Mutating an antibody Fv against a YafQ family toxin

The target was a type II toxin-antitoxin system YafQ family toxin from Paludisphaera, possibly a single domain of it: MSRKRKGERRGPEPTSSTPPEPPPPLTPVFTSQFKRDMKVLANRGWDVAKLQAVMRTIVGCQPLERSRVDHPLRGEWKGCRDCHVEGDWVLIYEIINSEAIFHRTGTHFDVFGR

The starting design was an antibody Fv of 223 residues: VH: QVQLQQPGTDLVKPGASVKLSCKASGYTISNANFHWVKQRPGQGLEWIGNIYPKNNNINQNEKFKNKATLTVDKSSSTAYMHLSSLTSEDSAVYYCAIRQRNDVYWGQGTTLTVSS VL: DIVMTQSQKFMSTSVGDRVSVTCKASQNFLIYFAWYQQKPGQSPKALIYSVKRRYSGVPDRFTGSGSGTDFTLTISDVQSEDLTEYFCEQITLDFRTFGGGTKLEIK

Here is the predicted structure of the unmutated complex.
């Protein structure tokens, strides 16, 4: 008997508020260019912890805050996504199977050249 | 399901080179990201690098930069690792692996013996 | 450079016991952490990903925990097939590294 309303008597059946099993996390992969980008940003004194927090959210398959403007890319970046760490700081990544491939990070100019 | 086929053994002389293979088969092999791992006898695991066949994206442990070269044949979903200037330190089991959803698929490993 | 230290290379235990394998990072982990099992002559088998989640087919007696730099794989009700070697793995911006391993042996 799966109807609810009766009262009474039972502890409530778990409802759809029982959290669904979370999607399995992705495994991160960092490209050689991404590692170079990270060194550049660290040398500029940028707070890498902000980028790491965004990457943990992506790897954990959690929704990105709307303010990060996460969106698919076109052209030479087809299959990749762009999201914002803060301000003009972007992160370019690609999800393939169970891996998150981090391609580029830096200013919009650093990554796209214009 | 993904299966990774590696040759079981290879015996080579010091100073030579060898090309190890890892052939993937299964429904999703076109998107496989091939990882290579070294394990010396009685030792732990050491990540060498990975190659993504779609665009030949290569990421590699700096320790192996001058030792290992990773390539892939996209049409056969076969990854290759070329090891150069072999020494006794290169004697090890070499695994390939692919991560897929909730699983990690490992090859059975190739035992490389470098012996004079 | 991030070093993963499994401080005990060997640990003695008995079937039915509870045992904890530890792994310490030299710096705080940023992205990913996992545990692997390896039986002699076999390829590694993934046990735990994302600190505490079990891979498919891994028995409930394996649990992962930890945060920051300290991580633990706990095996409750140890079985004879569990008397083998365990490795931790981390992935950071620098690269992917494994711990040195811990062998569980019969007491």
């Amino acid at each position: 008997m799966s109807r609810k309303r009766k009262g009474e008597r039972r502890g409530p059946e778990p409802t759809s508020s029982t959290p669904p099993e979370p999607p399995p996390p992705l495994t991160p992969v960092f490209t050689s260019q991404f590692k170079r980008d990270m060194k550049v940003l660290a040398n500029r004194g940028w707070d890498v912890a902000k980028l790491q927090a965004v990457m943990r959210t992506i790897v954990g398959c959690q929704p990105l805050e709307r303010s990060r403007v996460d969106h698919p890319l076109r052209g030479e970046w087809k299959g990749c996504r762009d999201c914002h760490v803060e301000g003009d700081w972007v992160l370019i990544y690609e999800i393939i199977n169970s891996e998150a491939i981090f391609h580029r990070t830096g200013t919009h100019f650093d990554v796209f050249g214009r | 399901q993904v299966q990774l086929q590696q040759p079981g053994t290879d015996l080579v002389k010091p100073g030579a080179s060898v090309k190890l293979s890892c052939k993937a088969s299964g429904y999703t092999i076109s998107n496989a990201n091939f990882h290579w791992v070294k394990q010396r006898p009685g030792q732990g695991l050491e990540w060498i690098g990975n190659i993504y066949p779609k665009n030949n994206n290569i990421n590699q442990n700096e320790k192996f930069k001058n030792k290992a070269t990773l390539t892939v044949d996209k049409s056969s979903s076969t990854a290759y690792m070329h090891l150069s200037s072999l020494t006794s330190e290169d004697s090890a089991v070499y695994y390939c692996a692919i991560r897929q959803r909730n699983d990690v698929y490992w090859g059975q490993g190739t035992t490389l013996t470098v012996s004079s | 450079d991030i070093v993963m230290t499994q401080s005990q290379k060997f640990m003695s235990t008995s079937v039915g016991d509870r045992v904890s394998v530890t792994c310490k990072a030299s710096q705080n982990f940023l992205i990913y952490f996992a545990w692997y099992q390896q039986k002699p002559g076999q390829s590694p088998k993934a046990l735990i990903y994302s600190v505490k989640r079990r891979y498919s087919g891994v028995p409930d007696r394996f649990t992962g925990s930890g945060s920051g730099t300290d991580f633990t794989l706990t095996i409750s009700d140890v079985q004879s097939e569990d008397l083998t070697e365990y490795f931790c793995e981390q992935i950071t911006l620098d690269f992917r590294t494994f711990g040195g391993g811990t062998k569980l042996e019969i007491k």

The site ran from a proline-rich loop (P22 to L26) through a strand (T27 to F30). It also took in helical residues such as F34, K35, M38, Q52, M55, R56 and V59, and a hairpin from I96 to I101. Binder residues carry H: for the heavy chain or L: for the light, numbered sequentially along each chain, and unprefixed residues are the target's. All structures and changes in binding described here were computed, not measured. Each step was made on the current lead and compared with it, beginning with the starting design, which had no reliable placement on the target.

Step 1, I to R at position H:58 in CDR-H2, was predicted to be harmless but no help. The Fv lacked a dependable pose with either residue, and the mutation was not kept.

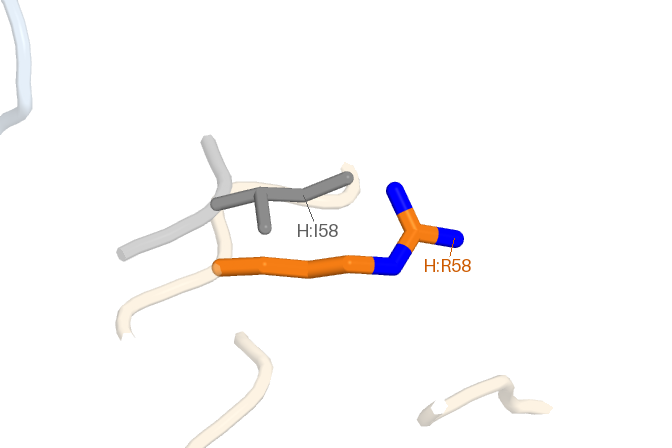
I to R at H:58, with the old side chain gray and the new one orange; target residues, blue in these close-ups, were too distant to draw here. Dashes in these pictures mark polar contacts in a single prediction; the text counts only contacts that most of the models share.

In step 2, F to I at position L:29 in CDR-L1 was computed to be unfavorable. The aromatic ring gave way to a smaller, branched side chain, but with the pose still uncertain, no contact could explain the result. The starting design stayed.

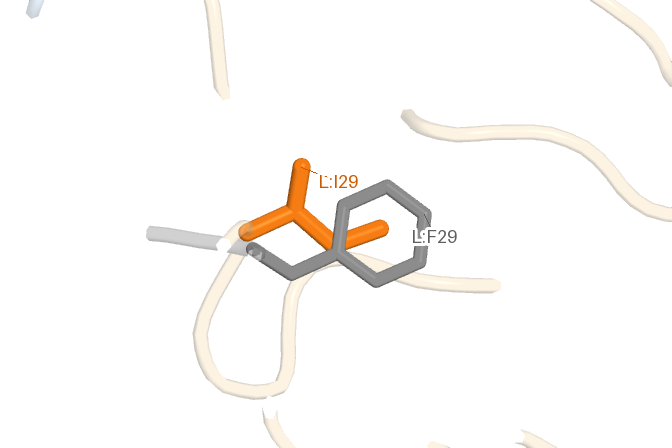
F to I at L:29, with the old binder laid onto the new pose and no target residue near enough to draw.

Step 3 changed N to D at position H:102 in CDR-H3 and was predicted to leave binding about the same. Adding a charge to a side chain of similar shape did not settle the pose, and the mutation was set aside.

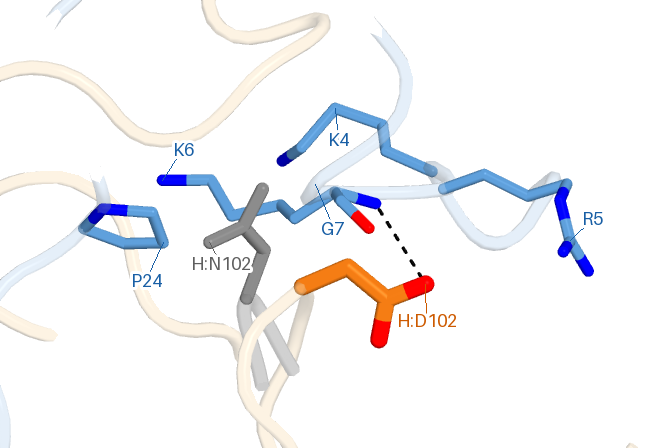
N to D at H:102, with target residues K4, R5, K6, G7 and P24.

Step 4 combined L to F at position L:93 with D to A at position L:94, both in CDR-L3, and was predicted to be harmful. The placement remained unreliable, so neither mutation could be tied to a contact. Both were dropped.

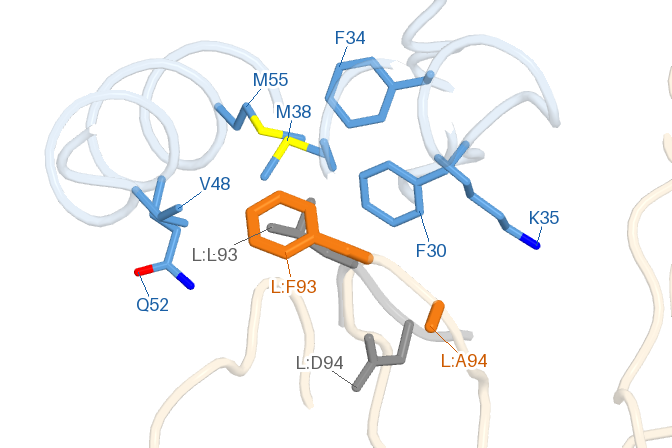
L to F at L:93 and D to A at L:94, with target residues including F30, F34, K35 and M38.

In step 5, F to W at position L:29 and L to V at position L:93 were together predicted to strengthen binding greatly. The Fv now had a defined pose. L:V93 rested against the hydrophobic patch of F30, F34 and M38, while L:W29 only grazed Q52 and R56. A compact valine may have fitted this patch better than leucine or phenylalanine, though neither mutation was tested alone. This design became the current lead.

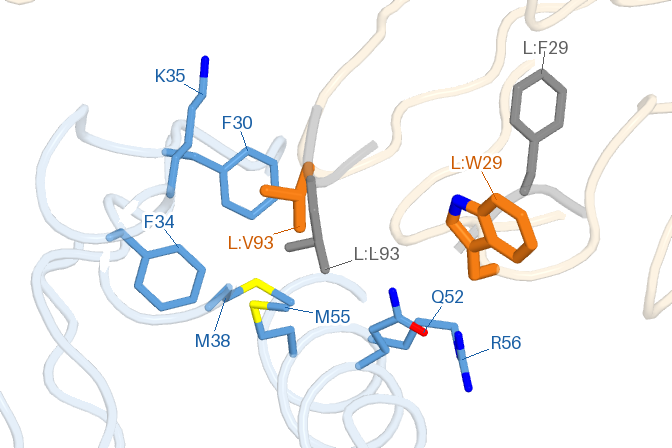
F to W at L:29 and L to V at L:93, with target residues including F30, F34, M38, Q52 and R56.

Step 6 paired R to K at position H:99 with N to H at position H:102, and the pair was computed to be favorable. H:R99 had hydrogen-bonded to T27, whereas H:K99 bonded to the backbone of P25 and S98 and lay against P25, T27 and E99. H:N102 had merely brushed the proline-rich loop, but H:H102 packed against P24 and P25. Lysine can donate hydrogen bonds to exposed carbonyls, and flat rings sit well on prolines, so either could have contributed. Both were carried forward.

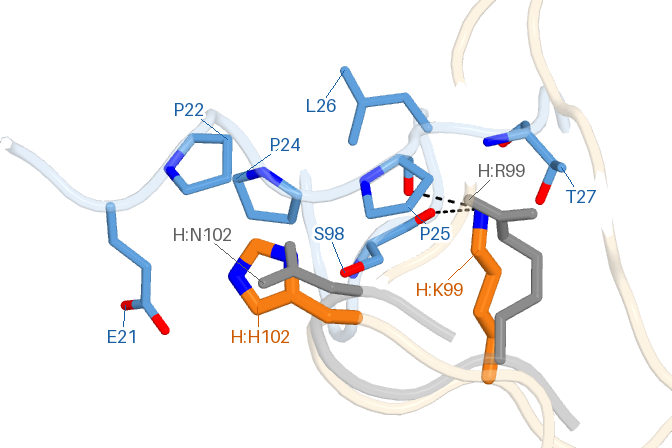
R to K at H:99 and N to H at H:102, with target residues including P24, P25, T27 and S98.

Step 7 made two mutations in CDR-H2, K to R at position H:54 and N to I at position H:55, and was predicted to be helpful. H:K54 had formed a salt bridge with E94, while H:R54 leaned on I96. H:N55 had held no steady contact, and H:I55 packed against I101. Nearby, H:Y52 left I96 for V29 and E99, hydrogen-bonding to the latter, as bonds from H:H35 to E99 and from the H:N31 backbone to N97 disappeared. Better coverage of the hydrophobic strand residues plausibly outweighed the lost polar contacts. The pair joined the current lead.

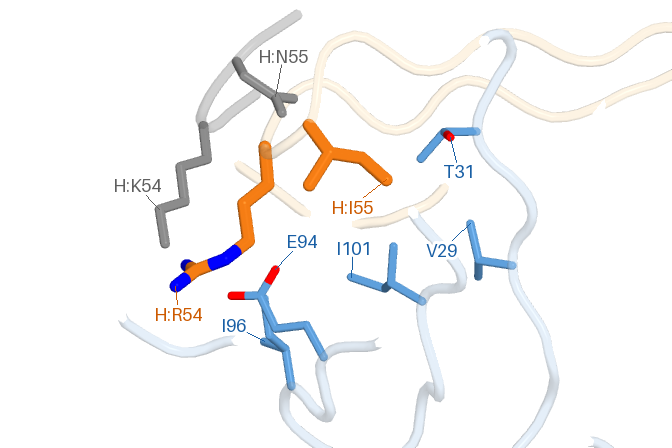
K to R at H:54 and N to I at H:55, with target residues including V29, E94, I96 and I101.

In step 8, R to F at position H:54 and R to F at position L:53 in CDR-L2 were predicted to weaken binding. H:F54 touched I96 just as arginine had. L:F53 packed on P25, replacing the faint contacts of L:R53 with P23, G60 and Q62. These contacts did not account for the decline, and neither mutation was kept.

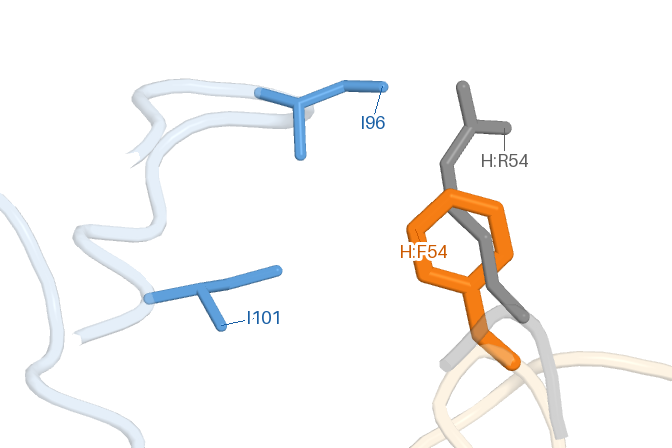
R to F at H:54, with target residues I96 and I101.

Step 9, I to D at position L:31 in CDR-L1, was computed to be unfavorable. L:I31 had nestled among P28, F30, Q52 and M55. Aspartate formed a salt bridge with R56 instead, and the pose shifted. L:W29 reached F30 and M38, and the backbone bond to R56 passed from L:L30 to L:N28, but H:N33 lost its hydrogen bond to E99 and L:Y32 left V59. The charge pair apparently could not repay the loss of a hydrophobic anchor, so isoleucine stayed.

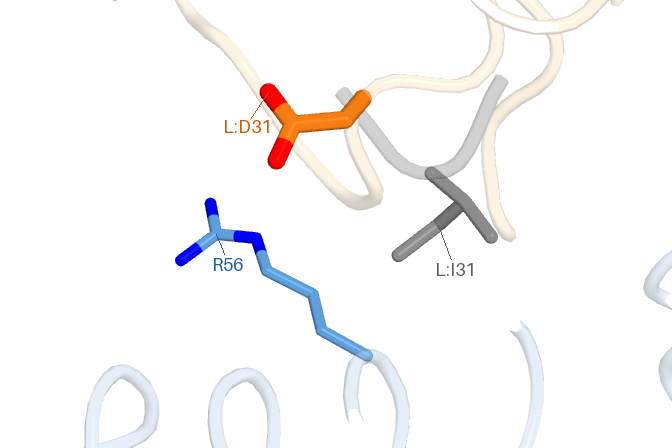
I to D at L:31, with target residue R56 and the old binder laid onto the new pose.

D to F at position L:94, in step 10, was predicted to be harmful. L:D94 had no steady partner, while L:F94 lay against K35 and K39. More contact was therefore not enough. Perhaps a negative charge near these lysines was useful even without a lasting salt bridge. The current lead was unchanged.

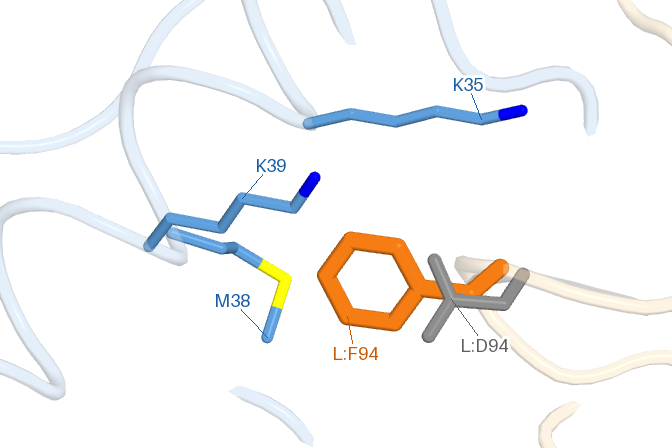
D to F at L:94, with target residues K35, M38 and K39.

Step 11 joined N to G at position H:59 in CDR-H2 with Y to I at framework position L:49, and was predicted to weaken binding. Glycine gave up the hydrogen bond from H:N59 to K35. L:I49 still touched P25, but L:Y55 came off that proline and L:Y32 came off V59. New hydrogen bonds from H:K99 to T27 and H:H102 to S98, and packing of L:S50 on P25, evidently did not compensate. The cost could have come from either mutation, and both were discarded.

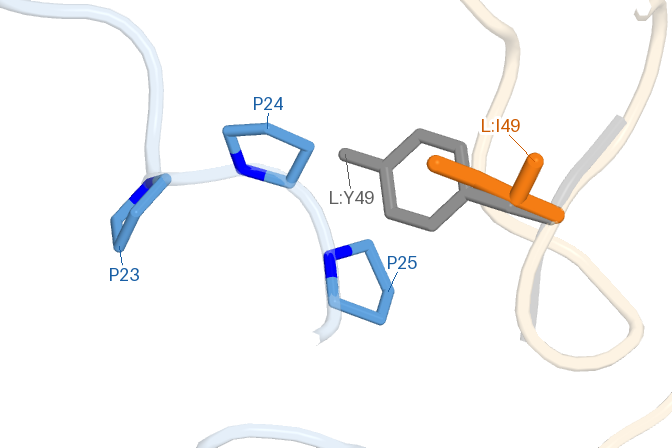
Y to I at L:49, with target residues P23, P24 and P25.

In step 12, I to M at position H:55 and L to F at position L:30 were computed to be strongly unfavorable. H:M55 kept the contact with I101, and L:F30 kept the backbone hydrogen bond to R56 while adding packing against it. The losses lay elsewhere, as H:N33 parted from E99, L:Y32 from T27 and L:I91 from P28. One or both new side chains may have disturbed the fit along the central strand. Neither was retained.

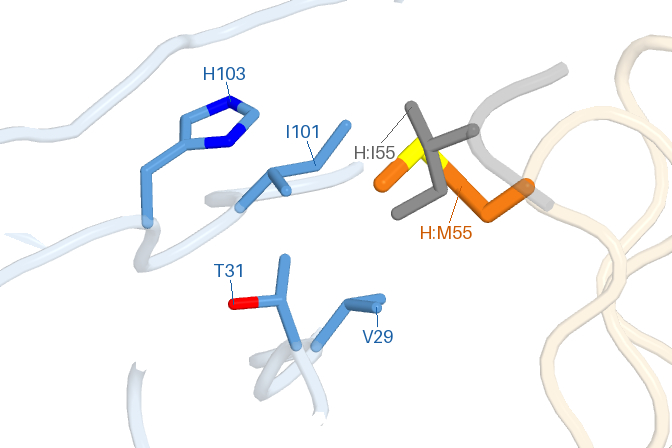
I to M at H:55, with target residues V29, T31, I101 and H103.

Step 13, Y to L at position L:32, was predicted to be very harmful. Tyrosine had covered T27, P28 and V59, and leucine kept the last two but exchanged T27 for P25. L:Y49 and L:R53 picked up P24 and P22 respectively, while L:I91 lost P28 and L:Y55 lost P25. This suggested that the broad ring both covered the strand and helped seat its neighbors. Tyrosine remained.

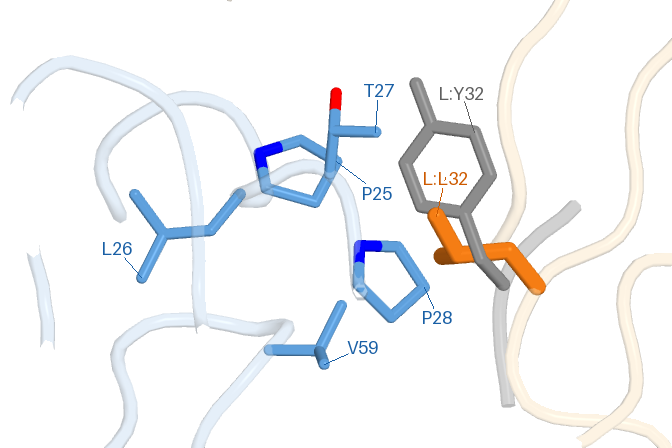
Y to L at L:32, with target residues P25, L26, T27, P28 and V59.

In step 14, R to Y at position L:53 was predicted to strengthen binding. Where arginine had only skimmed the surface, tyrosine packed against P22 and P23. L:Y49 also gained packing on P24 and a hydrogen bond to the P23 backbone, and the H:R101 backbone bonded to S98. Aromatic packing on prolines was a likely reason. Phenylalanine here in step 8 had met P25 instead and came with a second mutation, so the value of the hydroxyl stayed unknown. This design became the current lead.

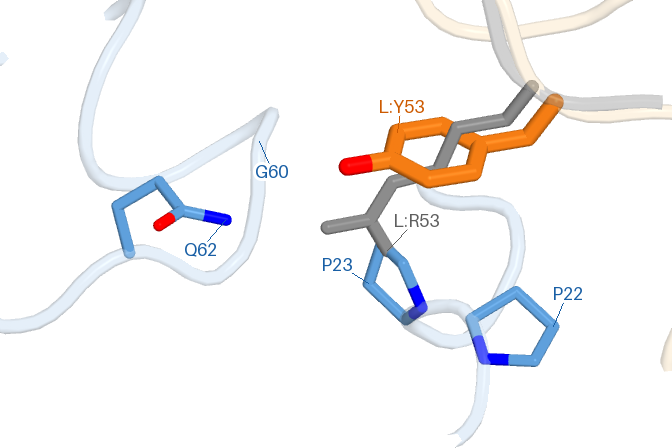
R to Y at L:53, with target residues P22, P23, G60 and Q62.

Step 15 combined A to F at position H:32 in CDR-H1 with I to A at position L:91 in CDR-L3, and was predicted to weaken binding sharply. Neither residue at H:32 held a steady target contact, and L:A91 no longer reached P28. H:N33 lost E99, H:H102 lost P25 and L:Y32 lost V59. H:R54 gained a salt bridge with E94, and L:S50 and L:Y53 met P25, apparently to little benefit. Both mutations were dropped.

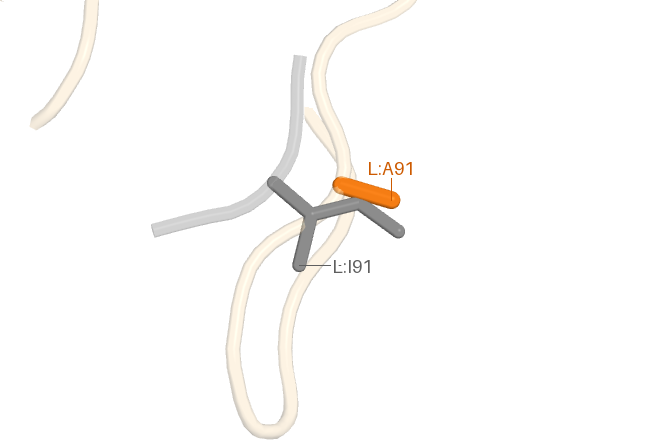
I to A at L:91, with the old binder laid onto the new pose and no target residue near enough to draw.

In step 16, N to D at position H:31 and A to F at position H:32 were computed to be highly unfavorable. Neither position held a steady target contact before or after. H:H102 again lost P25 and L:Y32 again lost V59, and L:Y49 lost its bond to P23. Because H:F32 was shared with step 15, its bulk may have distorted the heavy-chain loops, although it was never tested alone. The current lead stood.

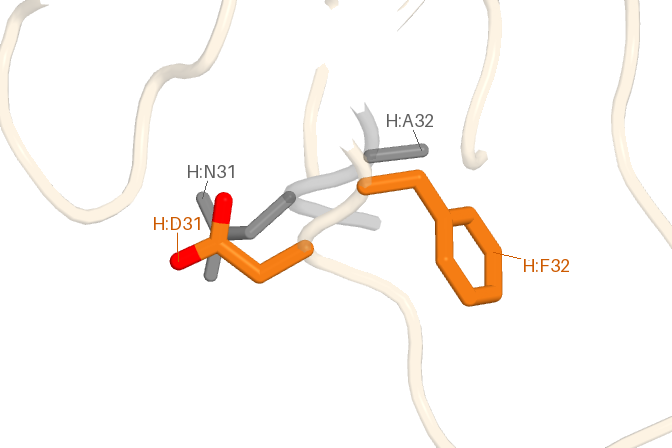
N to D at H:31 and A to F at H:32, with no target residue near enough to draw.

The best design overall came from step 14 and carried H:R54, H:I55, H:K99, H:H102, L:W29, L:Y53 and L:V93. It had a confidently modelled interface and was predicted to bind far better than the start: VH: QVQLQQPGTDLVKPGASVKLSCKASGYTISNANFHWVKQRPGQGLEWIGNIYPRINNINQNEKFKNKATLTVDKSSSTAYMHLSSLTSEDSAVYYCAIKQRHDVYWGQGTTLTVSS VL: DIVMTQSQKFMSTSVGDRVSVTCKASQNWLIYFAWYQQKPGQSPKALIYSVKYRYSGVPDRFTGSGSGTDFTLTISDVQSEDLTEYFCEQITVDFRTFGGGTKLEIK

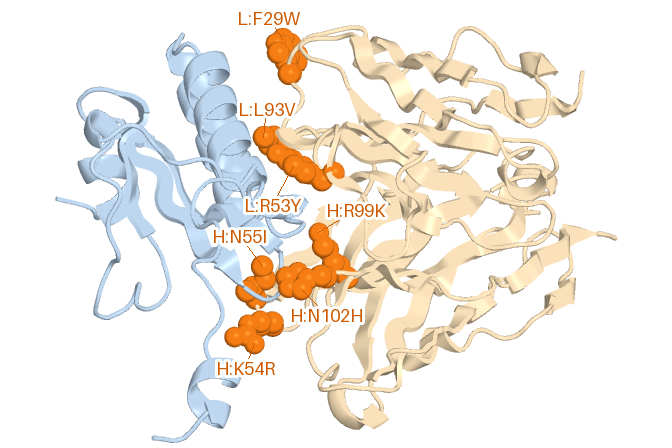
The final complex, with the target pale blue, the binder pale orange and side chains that differ from the start as orange spheres.

The predictions favored rings along the proline-rich loop and the strand after it: L:Y53, L:Y49, L:Y55 and H:H102 over P22 to P25, and L:Y32 across L26, T27, P28 and V59. They favored branched hydrophobic side chains on the nonpolar patches, with L:I31 among P28, F30, M55 and V59, L:I91 on P28, L:V93 on F30, F34 and M38, and H:I55 on I101. L:W29 on Q52 and H:R54 on I96 added further packing. Hydrogen bonds ran from H:N33 and H:Y52 to E99, H:N59 to K35, H:K99 and H:N57 to the target backbone, and the L:L30 backbone to R56. The clearest preferences, shown by single mutations, were for tyrosine over arginine at L:53 and against aspartate at L:31, leucine at L:32 and phenylalanine at L:94. Less certainly, the predictions argued against bulk at H:32 and against trading hydrophobic packing for a salt bridge.